An exposed strand edge offers a binder two things at once: backbone groups free to hydrogen-bond, and side chains whose character changes from one residue to the next. At the site considered here, nonpolar and aromatic groups lie among several positively charged ones, so a binder must cover the first while accommodating the second. The target was the S26 family signal peptidase from Thiolapillus sp., one of the enzymes that cut signal peptides from exported proteins.

Target sequence, possibly one domain of the protein: MPWTAFLYSKKPFRDDLHYGDLVVFRSQGLEPIFKDGSLLTKFAAGLPGDKVEIRNDRAYVNGVYWDRLWGLTYLHEPPGSYDRSFVIKDDEILTLSVNAGSYDGRYWGPLKKDRIVGYAKAIF

Starting sequence of the binder, a minibinder of 92 residues: MEEFDIPDSQDLMLHLENGDYEVDFYIDDDGKVNATVNGEPIDDVPEEISRIILRIVELFLNGEDYSEEYKELLRKLRDFLRENIEKYKRLQ

Predicted complex (target, then binder):
């Protein structure tokens, strides 16, 4: 049986976050989709100073297309209801996932850095 | 997932999974290794396995995951899991 492995750490693996780093945080205010306190692991897809755009249900970071908001029907939200733009503040990141069904920062916006409780890297 | 909740006294966790098992090795500040299989603690991580886990993590963090030592340690860990995982299933 194939094994996969991740190394999780409470401390950052290096002094600063880079695009694609995996961060771990506890959900808050996302019920009923995530029970409060549930651990989530997402990519740091946006960093301080980045421009984030949700436009026609599509997420962009600094003009680069990421993915659609595939969950609108499941959330009972009409098309365009999350359309907006913002700049990520110095104490924030944008968390996204590659999974099409991901409930992440494309819906709920940036994550305060002080909410990060851990970091992860794939080993094999 | 509740298993990867890192206790306050633990800085690192090596998480391994396949379709049947989730194995977590928790590494504390003193370098002691404790483990769970599918969320259930196991009493006795062999000292040799603890050393293997610590060395794998050290080599990975130092960017030496290309080395022959690293590859051999991974093989030993996979052999250990293959030979012992059913024993730990029984303890659950």
């Amino acid at each position: 049986m194939p094994w996969t492995a991740f190394l999780y750490s409470k401390k950052p693996f290096r002094d600063d976050l880079h695009y694609g780093d995996l961060v771990v945080f506890r959900s808050q205010g996302l019920e009923p989709i995530f029970k409060d306190g549930s651990l989530l692991t997402k990519f740091a897809a946006g960093l301080p100073g980045d421009k984030v755009e949700i436009r026609n249900d599509r997420a962009y970071v600094n003009g680069v297309y990421w993915d659609r908001l595939w969950g609108l029907t499941y959330l009972h939200e009409p098309p365009g209801s999350y359309d907006r733009s913002f700049v990520i503040k110095d104490d924030e990141i944008l968390t996204l996932s590659v999974n099409a069904g991901s409930y992440d920062g494309r819906y709920w916006g940036p994550l305060k850095k002080d909410r990060i409780v851990g970091y992860a890297k794939a080993i094999f | 997932m509740e298993e990867f909740d890192i206790p306050d006294s633990q800085d690192l966790m090596l998480h391994l999974e396949n379709g049947d098992y989730e194995v977590d090795f928790y590494i504390d500040d003193d370098g002691k290794v404790n483990a769970t299989v599918n969320g259930e603690p196991i009493d006795d991580v062999p000292e040799e396995i603890s050393r293997i886990i610590l060395r794998i993590v050290e080599l990975f963090l130092n960017g030496e995951d290309y080395s022959e030592e690293y590859k051999e340690l991974l093989r030993k860990l996979r052999d250990f899991l293959r030979e012992n995982i059913e024993k730990y299933k029984r303890l659950q």

Interfaces were modelled by computer and the effects on binding predicted from those models; nothing was measured.

In the starting model, strand 1 of the binder ran beside target residues T4 to K10. Binder D11, M13, H15 and E17 formed backbone-to-backbone hydrogen bonds with target K10, Y8, F6 and T4. Binder L12 packed against target L7 and S9, and binder L16 against target W3 and A5. From helix 1, binder F60 and L61 also reached target L7, while binder F4 and I6, in the N-terminal loop, met target Y8. Each mutant below was built on the parent sequence, the best design so far, and its substitutions were kept only if it was predicted to bind better.

The first mutant joined L12->V, on strand 1, to F60->I, on helix 1. Its predicted affinity was much lower. Binder L12 had packed on target L7 and S9, where valine made only marginal contact; F60 had covered target L7, K121 and I123, of which isoleucine kept only I123. The smaller side chains probably left the nonpolar surface around target L7 poorly covered, though the two effects cannot be separated.

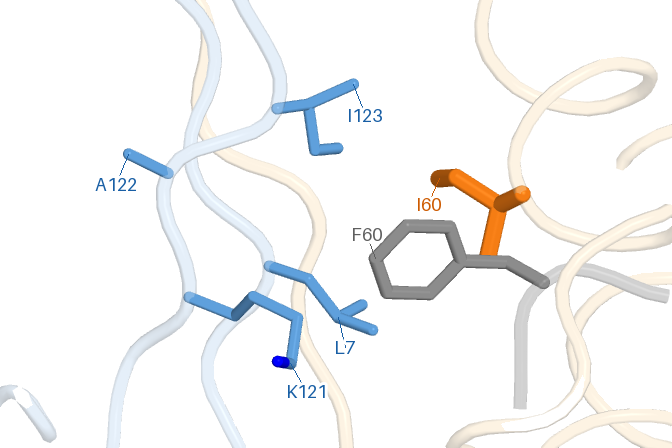
Close-up of F60->I, with the old side chain in gray, the new one in orange and target residues L7, K121, A122 and I123 in blue. The close-ups each come from a single predicted structure, whose polar contacts are dashed; the description keeps to bonds found in a majority of the models.

H15->E and L16->Q, neighbors on strand 1, were tested together. The pair was predicted to be strongly deleterious, and no reliable model of the complex emerged. Binder H15 had combined backbone pairing to target F6 with packing on target Y8, while L16 had rested on target W3 and A5. Polar glutamine was plausibly a poor match for that nonpolar ground, but the share of each substitution is unknown.

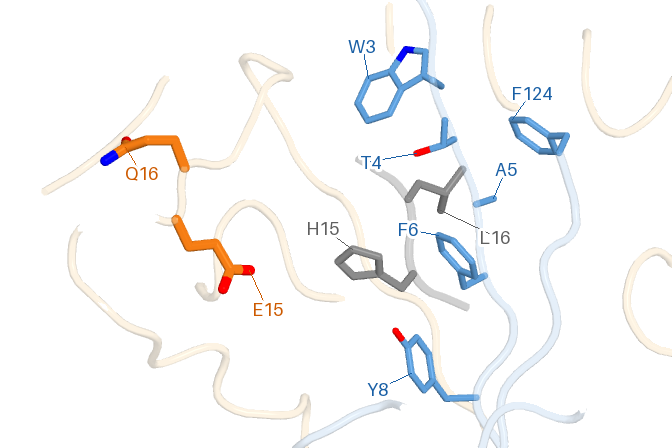
Close-up of H15->E and L16->Q, with the mutant laid onto the parent pose, beside target W3, T4, A5, F6, Y8 and F124.

Another mutant carried L12->V and H15->A on strand 1, D20->K in the loop that follows, and F60->I on helix 1. It was computed to be highly unfavorable, again without a trustworthy interface. The replaced binder side chains had touched target L7 and S9 (L12), Y8 (H15), M1 (D20), and L7, K121 and I123 (F60). Three of the substitutions removed bulk from contacting positions, a likely but unproven cause.

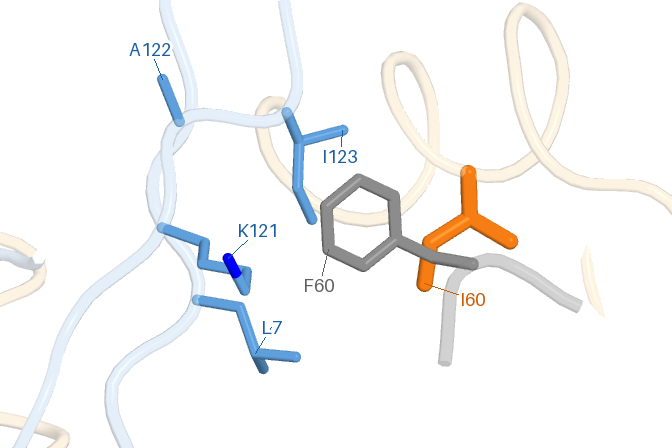
Close-up of F60->I, with the mutant laid onto the parent pose, beside target L7, K121, A122 and I123.

The next mutant combined Q10->N, just before strand 1, with L16->E and E17->S on the strand and F60->L on helix 1. Computed binding went down sharply, and the binder's placement became uncertain. Binder Q10 had only grazed target K10, and E17 had paired through its backbone with target T4. L16, however, had lain on target W3 and A5, where a charged glutamate was probably out of place; the loss cannot be assigned to it alone.

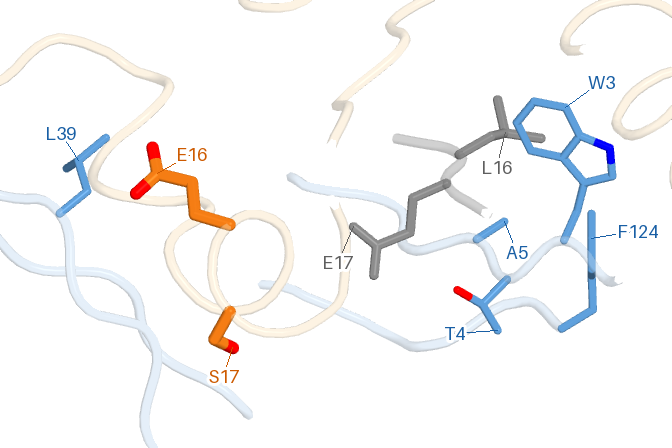
Close-up of L16->E and E17->S, with the mutant laid onto the parent pose, beside target W3, T4, A5, L39 and F124.

D11->F and L16->S changed both ends of strand 1. Together they were predicted to be severely deleterious, with no dependable model. Binder D11 had paired through its backbone with target K10 and formed a salt bridge with target K11; L16 had packed on target W3 and A5. Serine, small and polar, probably offered those two residues too little nonpolar surface, although the phenylalanine may also have contributed.

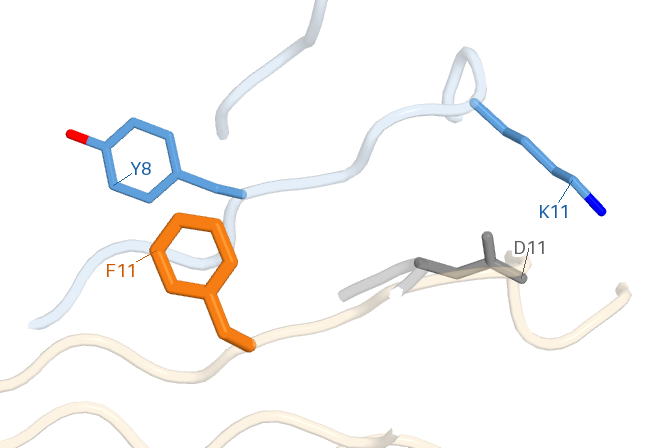
Close-up of D11->F, with the mutant laid onto the parent pose, beside target Y8 and K11.

In the following mutant, I6->V in the N-terminal loop accompanied E17->R near the end of strand 1. Predicted affinity was far lower. Valine kept the contact of binder I6 with target Y8 but lost the one with K10, and R17 still paired through its backbone with target T4. Those local changes look too small to explain the result. The whole pose shifted, however, and binder H15, Y21 and V57 lost their packing on target Y8, W3 and L7, which may have mattered more.

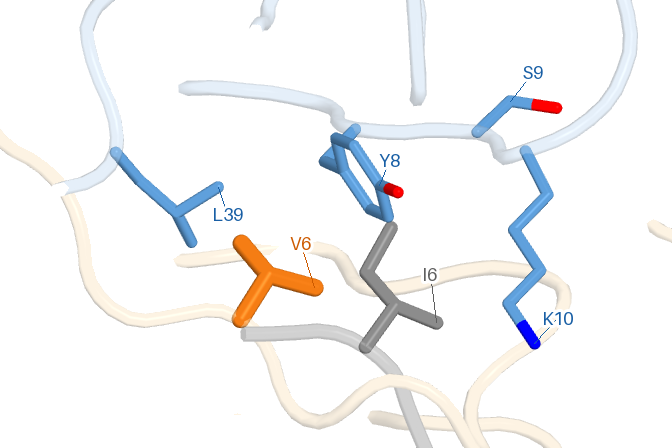
Close-up of I6->V beside target Y8, S9, K10 and L39.

F4->M and I6->Y both fell in the N-terminal loop. The mutant was predicted to be neutral, so the parent sequence stood. Binder F4 had packed on target Y8, whereas M4 held no lasting contact; Y6 kept the packing of I6 on target K10 but gave up Y8. Elsewhere, binder L16 gained target F124, which perhaps offset those losses.

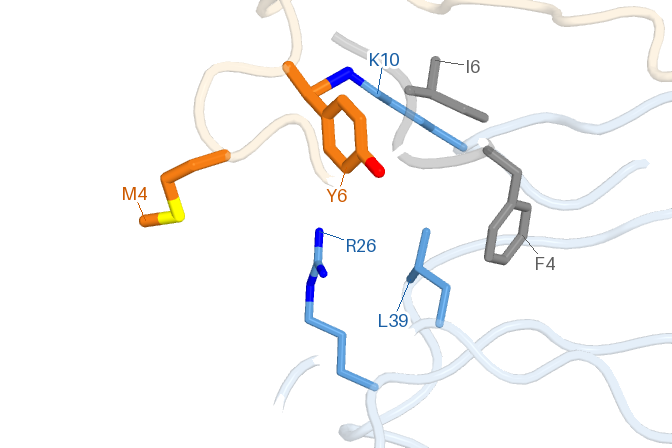
Close-up of F4->M and I6->Y, with the old binder laid onto the new pose, beside target K10, R26 and L39.

Four substitutions came together next: M1->R at the N-terminus, L14->V and L16->F on strand 1, and L61->V on helix 1. Computed binding went down. Position 1 had no lasting contact before or after, and position 14 stayed marginal. F16 kept target W3 and A5 and added F124, but V61 lost the packing of L61 on target L7 and F13. Valine was probably too small to maintain that cover, though the other changes cloud the case.

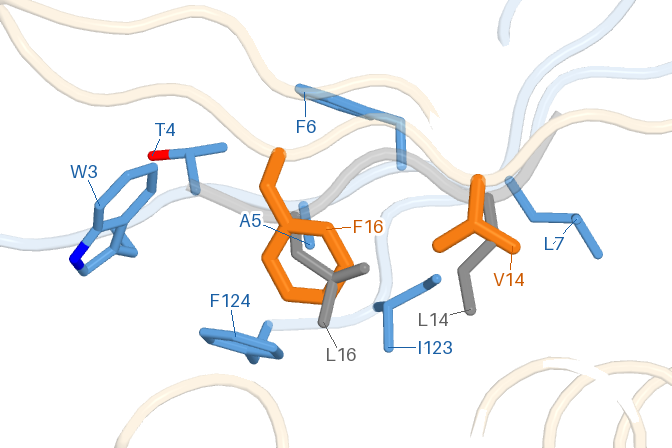
Close-up of L14->V and L16->F beside target W3, T4, A5, F6, L7, I123 and F124.

F4->I in the N-terminal loop was paired with F60->T on helix 1. Predicted affinity was essentially unchanged, and neither was adopted. I4 lost the contact of F4 with target Y8, while T60 kept target L7 and I123 but not K121. Binder Y66 and Y70 newly packed on target I123, and Y70 also on A5; this added aromatic cover may have compensated.

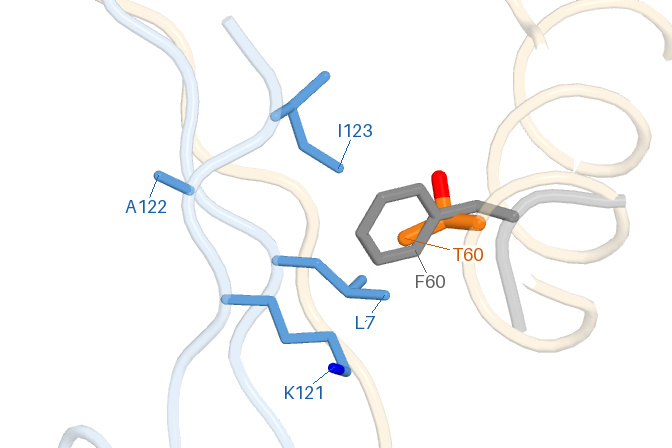
Close-up of F60->T beside target L7, K121, A122 and I123.

L12->V returned, this time with E17->L, also on strand 1. The mutant was computed to be highly unfavorable and gave no firm interface. Binder L12 had packed on target L7 and S9, and E17 had paired through its backbone with target T4. The smaller valine is again a reasonable suspect, having appeared in earlier mutants that fared as badly, but always in company.

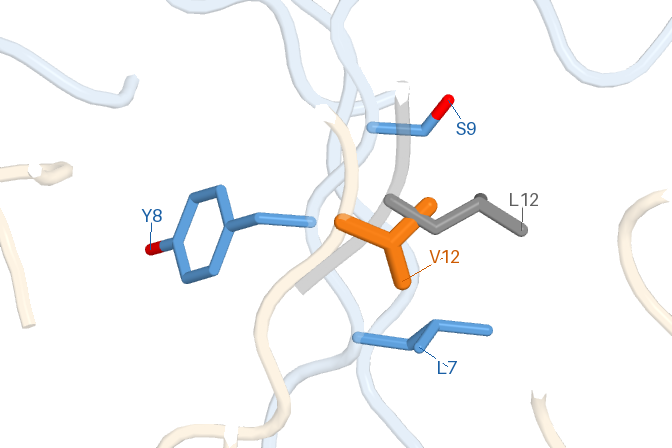
Close-up of L12->V beside target L7, Y8 and S9.

A bulkier set followed: D8->W in the loop, then D11->W, L12->S and L16->V on strand 1. It was predicted to be strongly deleterious. W8 kept the backbone hydrogen bond to target K10 and spread over target S9, K10, V24, L39 and G118. But W11 lost both the backbone pairing with target K10 and the salt bridge with K11, and S12 only brushed target L7, Y8 and S9. V16 kept target W3 and A5 and added F124. Extra aromatic surface probably could not repay the weakened strand.

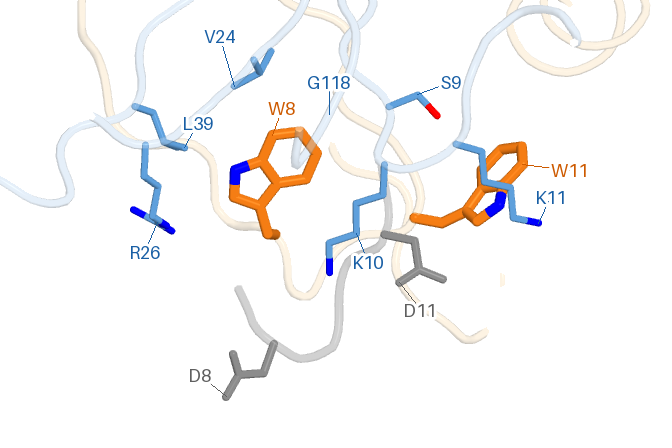
Close-up of D8->W and D11->W, with the old binder laid onto the new pose, beside target S9, K10, K11, V24, R26, L39 and G118.

L12->Y and E17->K, both on strand 1, made up the next mutant. They were predicted to be neutral together, and the parent sequence was retained. Y12 packed on target L7 and S9 as leucine had, and K17 preserved the backbone pairing with target T4. Tyrosine, large and aromatic, could plausibly stand in for leucine here.

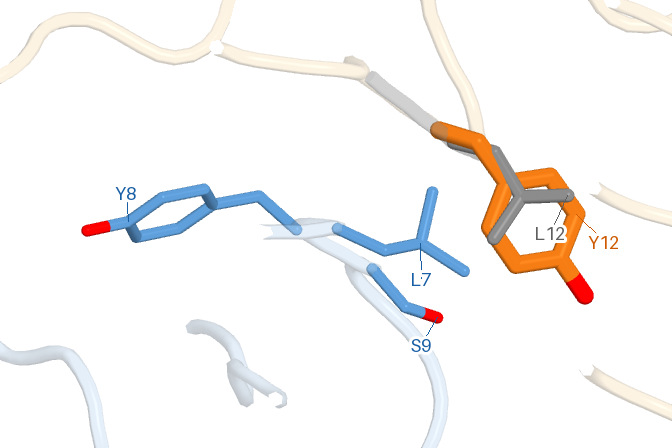
Close-up of L12->Y beside target L7, Y8 and S9.

Q10->A, before strand 1, was joined to L74->V on helix 2. The mutant was predicted to be beneficial, and both substitutions entered the parent sequence. A10 grazed target K10 much as glutamine had, and V74 still packed on target F124. The new contacts lay elsewhere: binder L16 reached target F124, and the side chains of Y70 and R78 hydrogen-bonded to the backbone of target I123 and W3. These may account for the gain, but neither substitution can be credited separately.

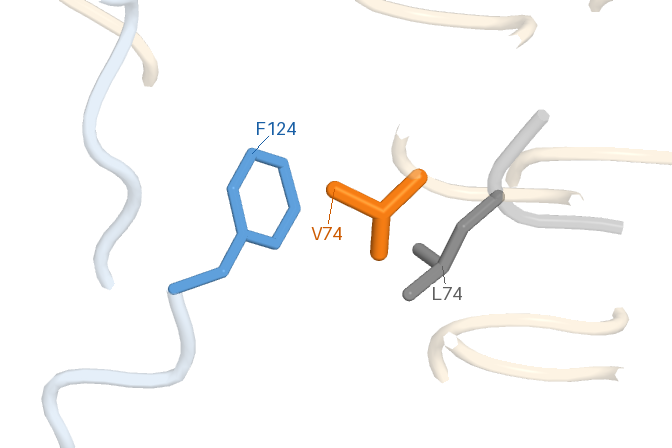
Close-up of L74->V beside target F124.

On this new parent sequence, E2->D in the N-terminal loop was combined with E17->P on strand 1. Predicted affinity was much lower. Binder E2 had only skimmed target L39 and L40, and D2 lost even that. P17 gave up the backbone pairing with target T4 and packed on target P2 instead. Proline fits poorly into paired strands, which probably explains the drop.

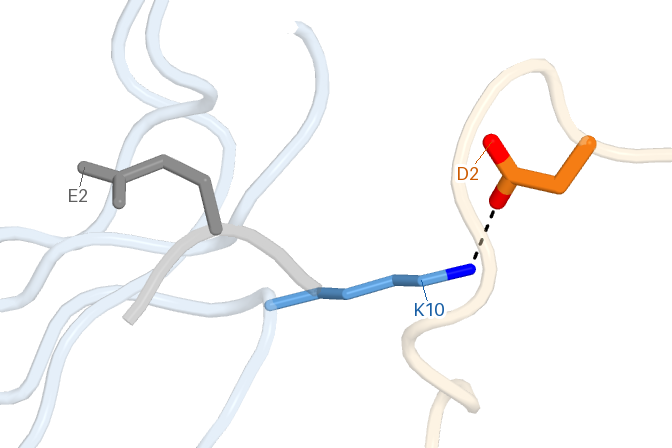
Close-up of E2->D, with the old binder laid onto the new pose, beside target K10.

E2->D was then paired with E17->V. Computed binding was about the same as the parent's, so nothing was carried forward. D2 again lacked a lasting contact, but V17 retained the backbone pairing with target T4. Since this mutant differed from the previous one only at position 17, the comparison points to proline, not E2->D, as the source of that large loss.

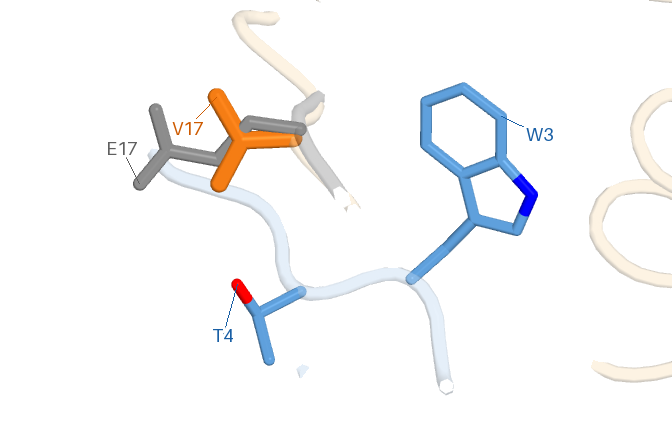
Close-up of E17->V beside target W3 and T4.

The next mutant held L14->I on strand 1, F60->T and L61->Y on helix 1, and R78->N on helix 2. Together they were computed to be unfavorable. I14 kept target I123 and added L7; T60 kept target L7 and K121 but lost I123. Y61 exchanged L7 for a hydrogen bond with target S9 while staying on F13, and N78 held a hydrogen bond with target W3 but lost F124. With gains and losses so mixed, the contacts do not single out a cause.

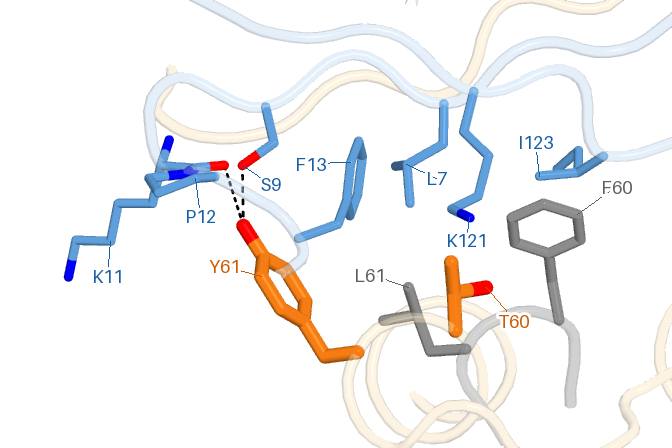
Close-up of F60->T and L61->Y beside target L7, S9, K11, P12, F13, K121 and I123.

D5->E in the N-terminal loop, H15->F on strand 1, F60->K on helix 1 and R82->N on helix 2 were tried as a set. Predicted affinity fell steeply, with no credible pose. Binder D5 had formed a salt bridge with target R26, H15 had packed on target Y8 and paired with F6, and R82 had made slight contact with W3. F60 had covered target L7, K121 and I123; a lysine there would probably be unwelcome beside another lysine, though the set hides its share.

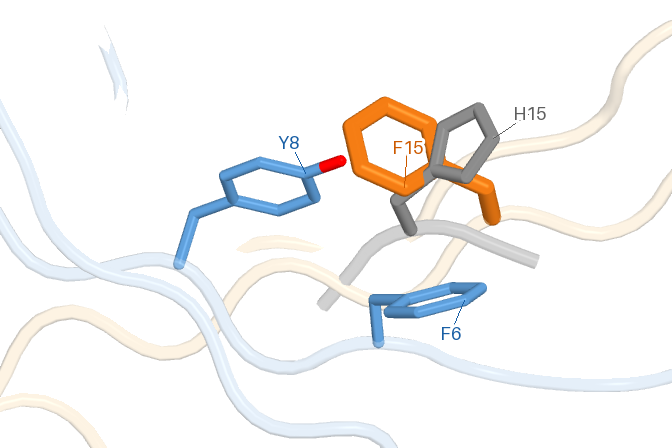
Close-up of H15->F, with the mutant laid onto the parent pose, beside target F6 and Y8.

D11->V and L12->Y on strand 1 were combined with D29->E in a distant loop and L61->M on helix 1. Computed binding went up, and all four were carried forward. In the parent model D11 no longer had its salt bridge with target K11, and V11 kept the backbone pairing with K10. Y12 held target L7 and S9, M61 kept F13 but lost L7, and position 29 touched nothing in either model. Binder E2 gained packing on target K42, and E3 a hydrogen bond with S38. These polar loop contacts may have helped, but no single substitution can be credited.

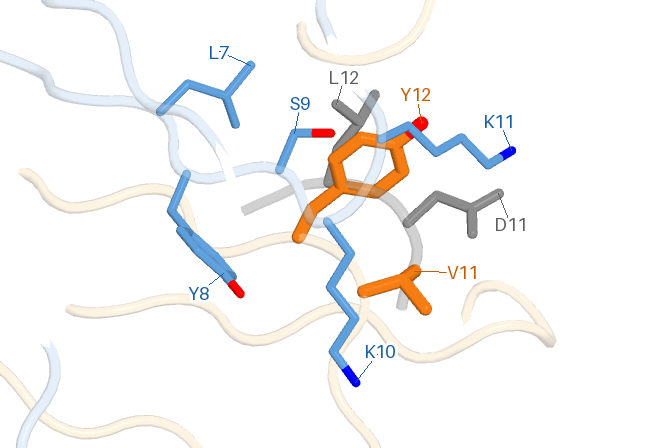
Close-up of D11->V and L12->Y beside target L7, Y8, S9, K10 and K11.

That mutant was the best overall, with predicted affinity far higher than that of the starting design. It carried Q10->A, D11->V, L12->Y, D29->E, L61->M and L74->V.

Final sequence: MEEFDIPDSAVYMLHLENGDYEVDFYIDEDGKVNATVNGEPIDDVPEEISRIILRIVELFMNGEDYSEEYKELVRKLRDFLRENIEKYKRLQ

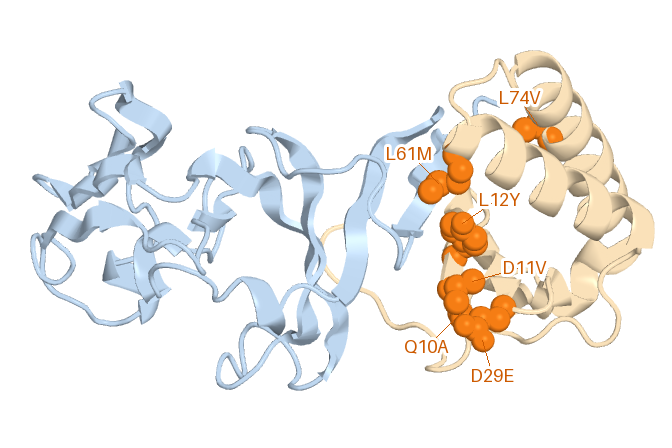
The whole final complex, with the target in pale blue, the binder in pale orange and the side chains that differ from the start as orange spheres.

The predictions favor a binder that keeps its strand paired with the target's edge through positions 11, 13, 15 and 17. Position 17 seems to need the pairing more than any particular side chain: lysine and valine were tolerated, while proline was not. Position 11 accepted valine in the best design, whereas phenylalanine and tryptophan appeared only in mutants that fared far worse.

Between those pairings, position 12 wants a large side chain, leucine or tyrosine, against target L7 and S9; valine and serine occurred only in strongly weakened mutants. Leucine is the safest choice at position 16, over target W3 and A5. Glutamine, glutamate and serine all accompanied severe losses, and neither valine nor phenylalanine appeared in an improved mutant. Histidine at 15 is best left alone on present evidence.

On the helices, phenylalanine at 60 covers target L7, F13, K121 and I123. Threonine was tolerated once, but isoleucine, leucine and lysine came only with large losses. Methionine at 61 and valine at 74 belong to the best design, as do tyrosines 66 and 70, whose side chains hydrogen-bond to the target backbone. In the N-terminal loop, acidic residues suit the positive charges: in the final model, binder E2 and D8 form salt bridges with target K42 and R26. Because most substitutions were tested in groups, these preferences are best read as computed tendencies, to be checked one position at a time.